Engineer: The target is UPF0235 protein KJ975_01490 from Myxococcota bacterium, possibly just one domain of it: MWYAATEGSLTLEIKVFPKSPHSRLGPVDGGRLQVRIHAAPEDGAANAAVVALLARAFGVHQRAVTILLGQTSRMKSVRITGSSVDPAFFEEGFIDVKSK

The starting nanobody, numbered sequentially along its chain, is: QVQLVESGGGLVQAGGSLKVSCAASGRTTSLIVMAWFRQAPGKEREFVSGILWQELSRYADSVKGRFTISRDNTKNTVSLQMDSLKPEDTAVYYCAASDPNLKRWSPAEKYQYWGQGTQVTVSS

Co-folded model of the target and the binder:
Amino acid sequence: MWYAATEGSLTLEIKVFPKSPHSRLGPVDGGRLQVRIHAAPEDGAANAAVVALLARAFGVHQRAVTILLGQTSRMKSVRITGSSVDPAFFEEGFIDVKSK
Amino acid sequence: QVQLVESGGGLVQAGGSLKVSCAASGRTTSLIVMAWFRQAPGKEREFVSGILWQELSRYADSVKGRFTISRDNTKNTVSLQMDSLKPEDTAVYYCAASDPNLKRWSPAEKYQYWGQGTQVTVSS
């Protein structure tokens, strides 16, 4: 299971693909949600892009998204609080993210 | 209650373009996903495109690159810009919407709210 739900929060297991030509979420592979971002793999830029993208996808403020593990790794554990979006929604193929 | 009303359907020649729109009214704050489905005569209703919030979208393979979904939450509208239309795109186009319990884009039976449909006809 790539996510776990506890009272009011989600913990996600993700794999980040930096320097992608398009921002995309999904599918789930190898027990991790694939997260494709345009930003370079530098820790600050990639992590900020991951937080911003997940906040938009789960409909929460960026401060509700916390990287718990893997700050310097493409494989990360991320906590999201306050979202009403069912994470299973992201299991079905690609979801394209509009730039801007 | 949520009400969805489609508009913009019509007759267009192959290769042409058409934009369909869907206005949502009522208790719309819980509508996280909005989508377009279509149904040709004798076929099942099929997923065309959907949008989560305003910026996360998915397209059926048959329309990818030709159709663009957009959503304006301030006007509670979703639109589908359809370019490079083919006779195979002829169908009634339905607007659909769901709250956050939706787990998959494509199963029509999982969407809570539906419009009455708008006919799109692409002639050769």
């Amino acid at each position: 299971m790539w996510y776990a739900a506890t009272e009011g929060s989600l913990t996600l297991e993700i794999k980040v693909f930096p320097k992608s030509p398009h921002s995309r979420l999904g599918p789930v592979d190898g027990g991790r949600l694939q997260v494709r971002i345009h930003a370079a793999p530098e820790d600050g830029a990639a992590n900020a892009a991951v937080v911003a993208l997940l906040a938009r996808a789960f409909g929460v403020h960026q401060r509700a998204v916390t990287i718990l593990l893997g700050q310097t790794s493409r494989m990360k554990s991320v906590r999201i609080t306050g979202s009403s979006v069912d994470p299973a929604f992201f299991e079905e193929g690609f979801i394209d993210v509009k730039s801007k | 209650q949520v009400q969805l009303v489609e508009s913009g359907g019509g007759l267009v020649q192959a290769g042409g373009s058409l934009k369909v729109s869907c206005a949502a009214s009522g208790r719309t704050t819980s509508l996280i996903v909005m989508a377009w489905f279509r149904q040709a005569p004798g076929k099942e209703r099929e997923f065309v495109s959907g949008i989560l919030w305003q910026e996360l979208s998915r397209y059926a393979d048959s329309v990818k690159g030709r159709f663009t979904i957009s959503r304006d939450n301030t006007k509670n509208t979703v639109s589908l810009q359809m370019d490079s239309l083919k006779p195979e795109d002829t169908a009634v186009y339905y607007c659909a919407a769901s709250d956050p319990n939706l787990k998959r884009w494509s199963p029509a039976e999982k969407y809570q709210y539906w419009g009455q449909g708008t006919q799109v006809t692409v002639s050769s």

Analyst: Every structure and outcome here comes from computational prediction, not from measurement.

Engineer: Is binding to the target preserved, improved or reduced following V33I?

Analyst: Preserved, by prediction. The binder's Val33, in CDR1, rests against the target's Phe89, and isoleucine does the same, while the binder's Trp53 stops packing against the target's Ala57. The extra carbon appears to add nothing useful, so the parent sequence, meaning the best design so far, keeps valine.

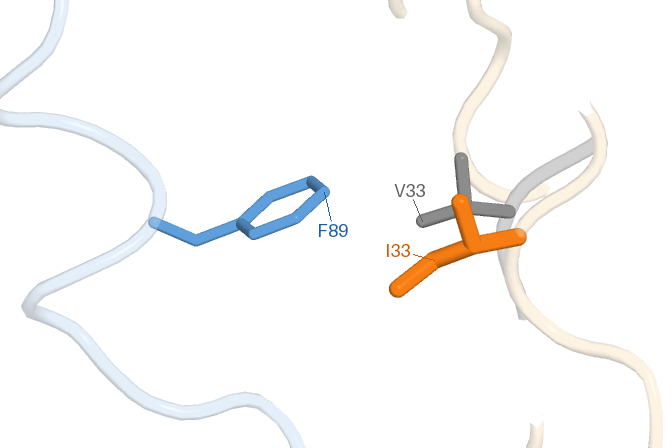
V33I beside the target's Phe89, with the old side chain in gray, the new one in orange and target residues in blue. Dashes in these pictures mark polar contacts in a single prediction; the discussion ignores those that don't recur across predictions.

Engineer: Is the R58F variant a poorer binder than the parent sequence?

Analyst: No, it is predicted to be a far better binder. The binder's Arg58, in CDR2, lies against the target's Glu92 and Gly93 and hydrogen-bonds to the backbone of Glu92 and Phe94. Phenylalanine gives those up to pack against the target's Phe89 and Ile95, a hydrophobic surface that probably suits an aromatic ring better.

Elsewhere, the binder's Lys64 gains contact with the target's Phe94, Trp105 with Gly93, and Ser106 with Glu92 through a backbone hydrogen bond, while Ile69 loses its bond to Lys98. R58F joins the parent sequence.

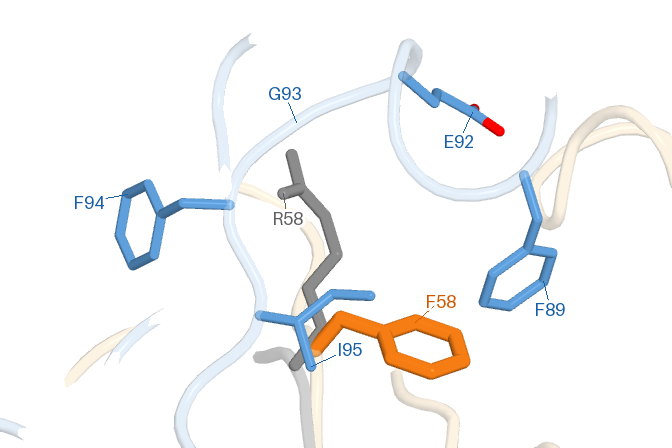
R58F with the target's Phe89, Glu92, Gly93, Phe94 and Ile95.

Engineer: How would you characterise the binding outcome of Q54N?

Analyst: Severely impaired binding is predicted, with no reliable placement on the target. The binder's Gln54, in CDR2, has no lasting target contact, so the contacts do not explain this. Asparagine might alter the loop's shape. Glutamine stays.

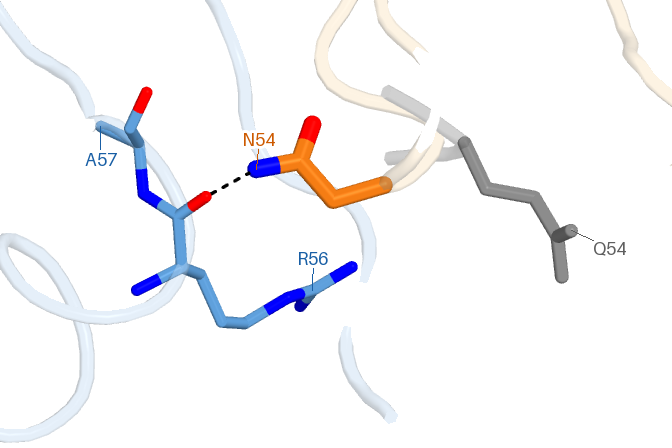
Q54N near the target's Arg56 and Ala57.

Engineer: Would F58L disrupt binding?

Analyst: Yes, predicted binding is badly disrupted. Leucine lies against the target's Glu92 and Gly93 instead of Phe89 and Ile95. The binder's Trp105 gains a hydrogen bond to the backbone of the target's Phe89, but Trp53 loses its bond to Arg56 and its packing on Ala57, and Lys64 leaves Phe94. Being hydrophobic is apparently not enough here, and Phe58 remains.

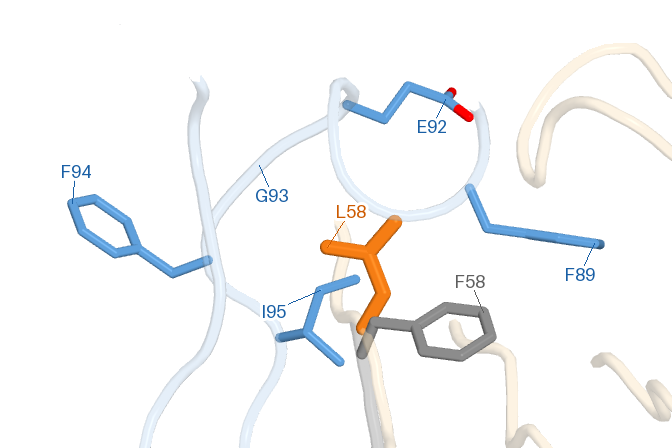
F58L with the target's Phe89, Glu92, Gly93, Phe94 and Ile95.

Engineer: Can the P100R variant out-bind the parent sequence?

Analyst: No, it is predicted to fall far short, and its position on the target is uncertain. The binder's Pro100, in CDR3, touches the target's Ser84 in the starting design but has no stable contact in the current parent sequence. Proline restricts the backbone, so it may be holding the loop in shape. It is kept.

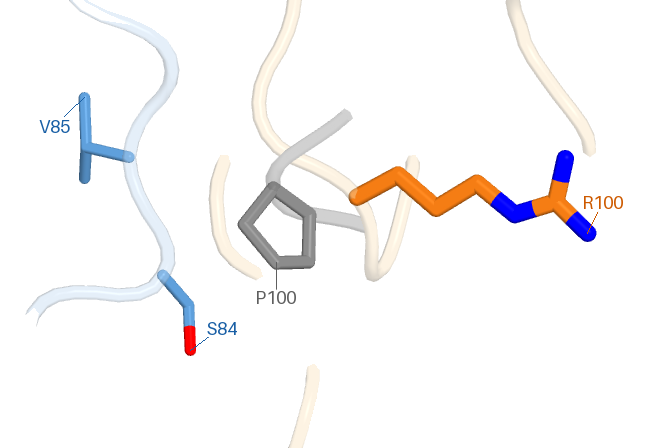
P100R, laid onto the parent sequence's pose, near the target's Ser84 and Val85.

Engineer: True or false: with L52V, the nanobody no longer binds as well as the parent sequence.

Analyst: True, it is expected to bind much less well. The binder's Leu52, in CDR2, packs against the target's helical Phe89 and Phe90, whereas the valine variant has no dependable bound structure. The shorter side chain may be unable to span both rings, so leucine stays.

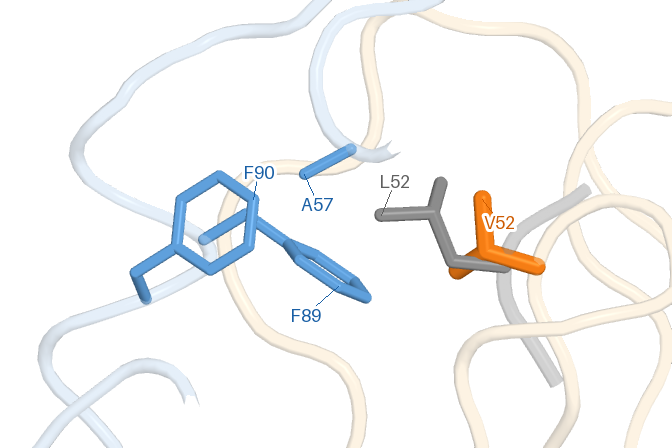
L52V with the target's Ala57, Phe89 and Phe90.

Engineer: Does W105H preserve, improve or reduce binding?

Analyst: It sharply reduces predicted binding. The binder's Trp105, in CDR3, covers the target's Phe89, Glu92, Gly93 and Ile95 and makes a backbone hydrogen bond to Glu92. Histidine only grazes Glu92. Hydrogen bonds also disappear from the binder's Trp53, Lys103 and Ser106 to the target's Arg56, Phe89 and Glu92, respectively. A smaller, more polar ring probably cannot cover this patch, and tryptophan is retained.

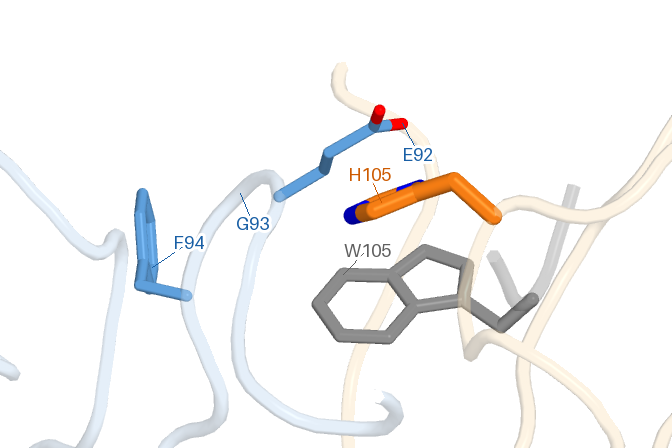
W105H, with the old binder laid onto the new pose, near the target's Glu92, Gly93 and Phe94.

Engineer: Is the F58V variant a poorer binder than the parent sequence?

Analyst: Yes, a far poorer one in the prediction, with no trustworthy docked arrangement. Valine is probably too short to reach the target's Phe89 and Ile95 as the binder's Phe58 does. Together with the arginine and leucine results, this suggests a need for a broad, flat ring. Phe58 stays.

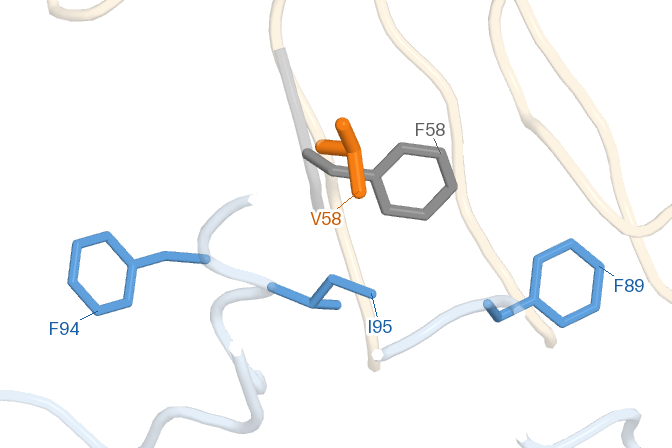
F58V with the target's Phe89, Phe94 and Ile95.

Engineer: Characterise the binding outcome of S57G.

Analyst: Modelled binding is heavily impaired, and the complex is left uncertain. The binder's Ser57, in CDR2, pairs backbone to backbone with Asp96 in a target strand. Glycine could make the same hydrogen bond, but its flexibility may make the segment harder to hold in register. The replacement is dropped.

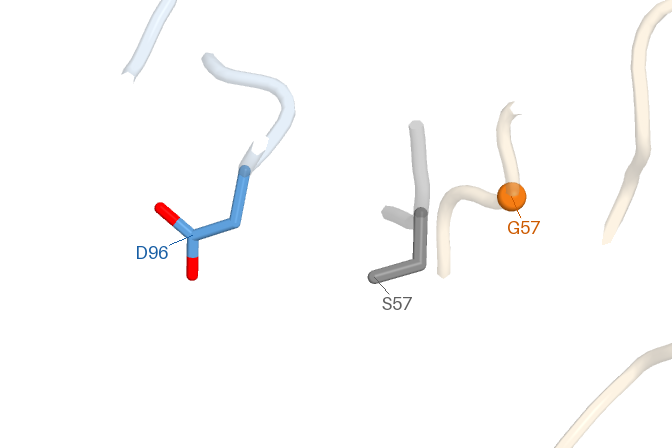
S57G beside the target's Asp96.

Engineer: Would L102W disrupt binding?

Analyst: Yes, severely, according to the prediction. The binder's Leu102, in CDR3, packs against the target's Phe89, but with tryptophan no convincing complex emerges. The double ring may be too bulky for a spot where several binder side chains converge. Leucine remains.

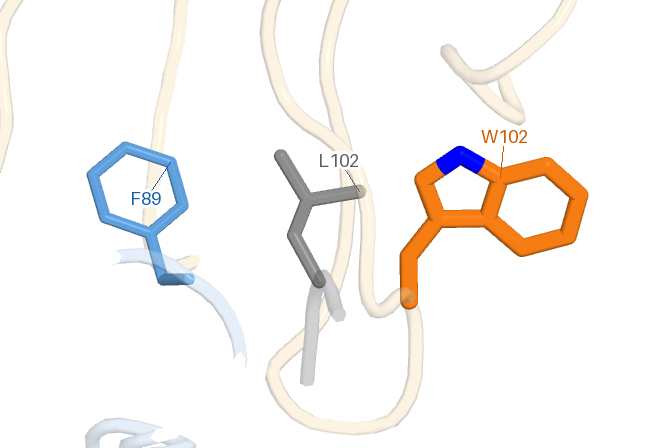
L102W beside the target's Phe89.

Engineer: Can the W105R variant out-bind the parent sequence?

Analyst: No, its predicted binding falls well short, and it cannot be placed with confidence. Arginine could in principle pair with the target's Glu92, but it lacks the wide nonpolar face that the binder's Trp105 lays over Phe89 and Ile95. As with histidine, losing that face is the likely problem, so Trp105 stays.

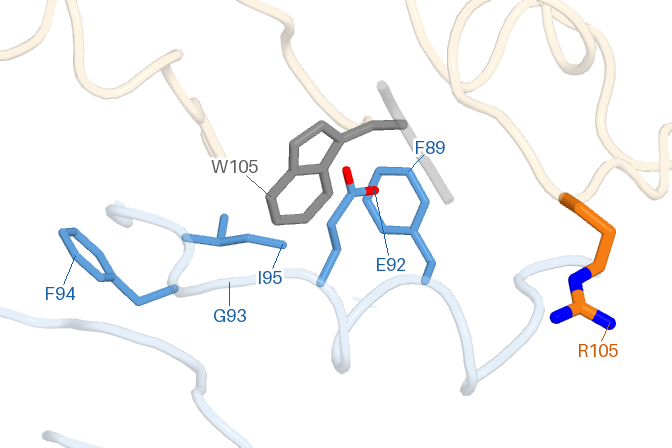
W105R, laid onto the parent sequence's pose, with the target's Phe89, Glu92, Gly93, Phe94 and Ile95.

Engineer: True or false: with L102E, the nanobody no longer matches the parent sequence's binding.

Analyst: True, its computed binding is far weaker. Where the binder's Leu102 sits against the target's Phe89, glutamate hardly makes contact. A carboxylate prefers water to an aromatic face, which may account for the loss. The parent sequence is unchanged.

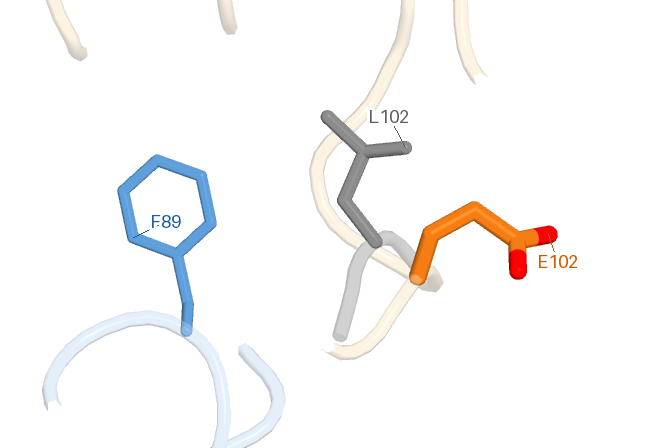
L102E beside the target's Phe89.

Engineer: Is binding preserved, improved or reduced following L102G?

Analyst: Reduced, by prediction, though less drastically than with tryptophan or glutamate. Glycine gives up the packing on the target's Phe89 and makes a backbone hydrogen bond to Asp86. The binder's Pro100 gains contact with the target's Val85, while Lys103 loses its backbone bond with Phe89. The new contacts may partly compensate, but leucine is kept.

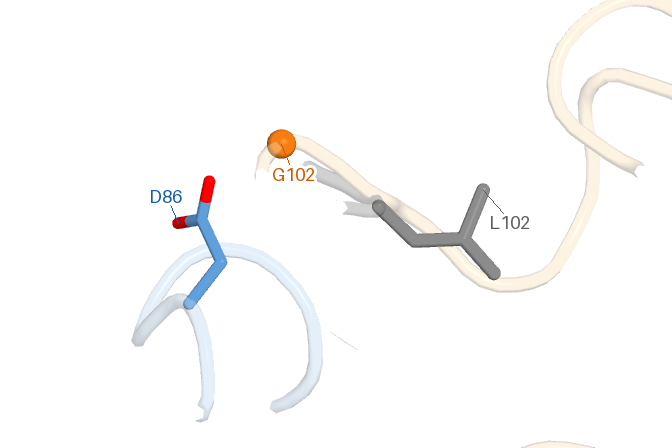
L102G, with the old binder laid onto the new pose, near the target's Asp86.

Engineer: Is the L102K variant a poorer binder than the parent sequence?

Analyst: Yes, it is predicted to be much poorer. Lysine loses leucine's contact with the target's Phe89 and finds no lasting partner. The binder's Trp53 also comes off the target's Ala57, and Trp105 off Gly93 and Ile95. Both charges fare badly here, which suggests that the site favors a medium-sized nonpolar side chain. Leu102 stays.

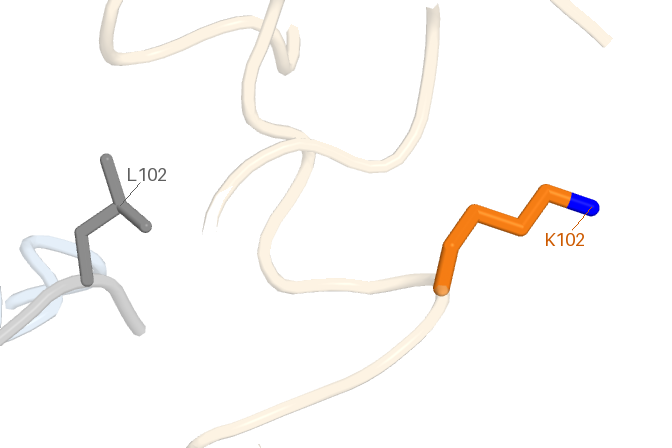
L102K, with the old binder laid onto the new pose and no target residue close enough to be drawn.

Engineer: What is the binding outcome of P100S?

Analyst: Greatly impaired binding is predicted, with no well-defined complex. The binder's Pro100 has no persistent target contact to lose, so contacts give no explanation. Small serine does badly just as large arginine does, which points to proline's backbone constraint more than to size. Proline remains.

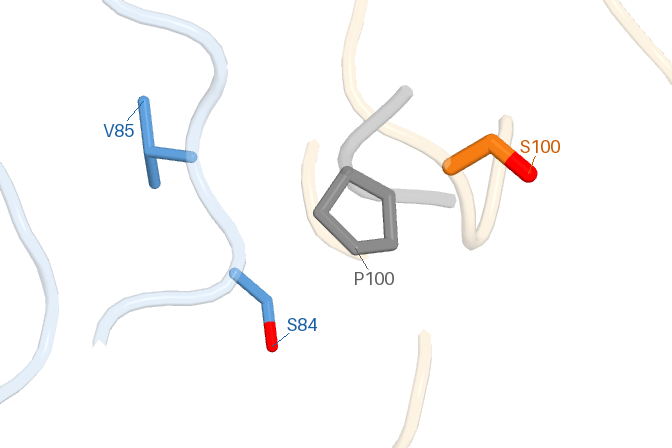
P100S, laid onto the parent sequence's pose, near the target's Ser84 and Val85.

Engineer: Would L52I disrupt binding?

Analyst: Yes, predicted binding is weakened, though less than with valine. Isoleucine keeps the binder's contact with the target's Phe89 but loses Phe90. Like valine, it branches close to the backbone, so leucine's more distant branch may be what reaches both rings. Leu52 is retained.

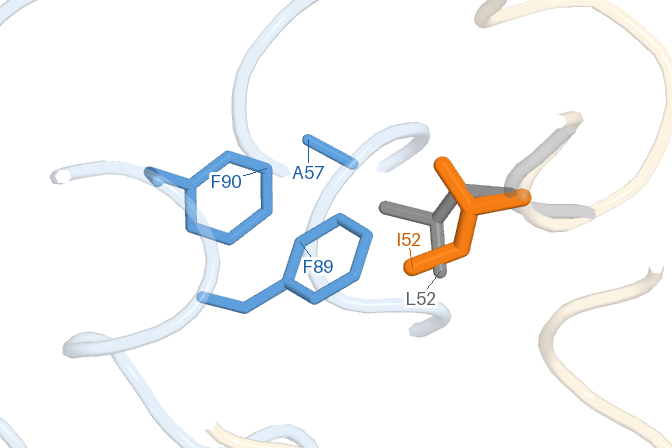
L52I with the target's Ala57, Phe89 and Phe90.

Engineer: Can the S57T variant out-bind the parent sequence?

Analyst: Yes, it is predicted to. The binder's Thr57 keeps serine's backbone pairing with the target's Asp96 and adds a hydrogen bond from its hydroxyl to that residue's backbone. Threonine also favors an extended strand, so it may steady the segment that glycine seems to loosen. S57T joins the parent sequence.

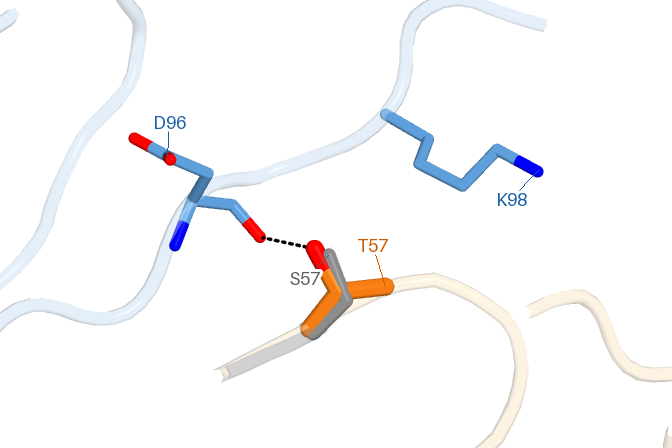
S57T with the target's Asp96 and Lys98.

Engineer: Which design comes out best overall?

Analyst: The one carrying R58F and S57T, which has a confidently modelled interface and is predicted to bind far better than the starting nanobody: QVQLVESGGGLVQAGGSLKVSCAASGRTTSLIVMAWFRQAPGKEREFVSGILWQELTFYADSVKGRFTISRDNTKNTVSLQMDSLKPEDTAVYYCAASDPNLKRWSPAEKYQYWGQGTQVTVSS

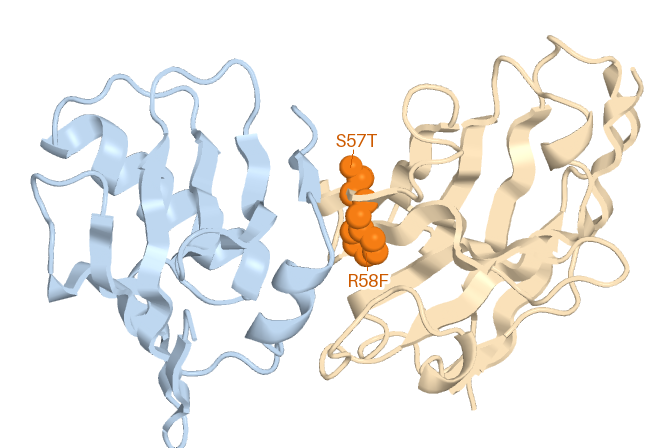
The whole final complex, with the target in pale blue, the binder in pale orange and the side chains changed by R58F and S57T as orange spheres.

Engineer: What does this target want from a binder?

Analyst: The predictions favor close-fitting nonpolar cover for the target's Phe89, Phe90 and Ile95. On the binder, that means phenylalanine at 58, tryptophan at 105, leucine at 52 and 102, and valine or isoleucine at 33. They also favor threonine at 57 to pair with the target's Asp96, and keeping Gln54 and Pro100, possibly for loop shape.

Other contacts in the final model come from positions that no variant tests. The binder's Trp53 lies on the target's residues 57 to 59 and Val85, and Leu56 on Ala57, Ile95 and Val97. The binder's Glu55, Lys103 and Arg104 form salt bridges with the target's Arg56, Asp86 and Glu92, respectively.

On the binder, the predictions argue against smaller or charged side chains at 58 and 105, branching near the backbone at 52, glycine at 57, and charge, extra bulk or a missing side chain at 102. They also caution against assuming that a residue with no steady target contact is free to change.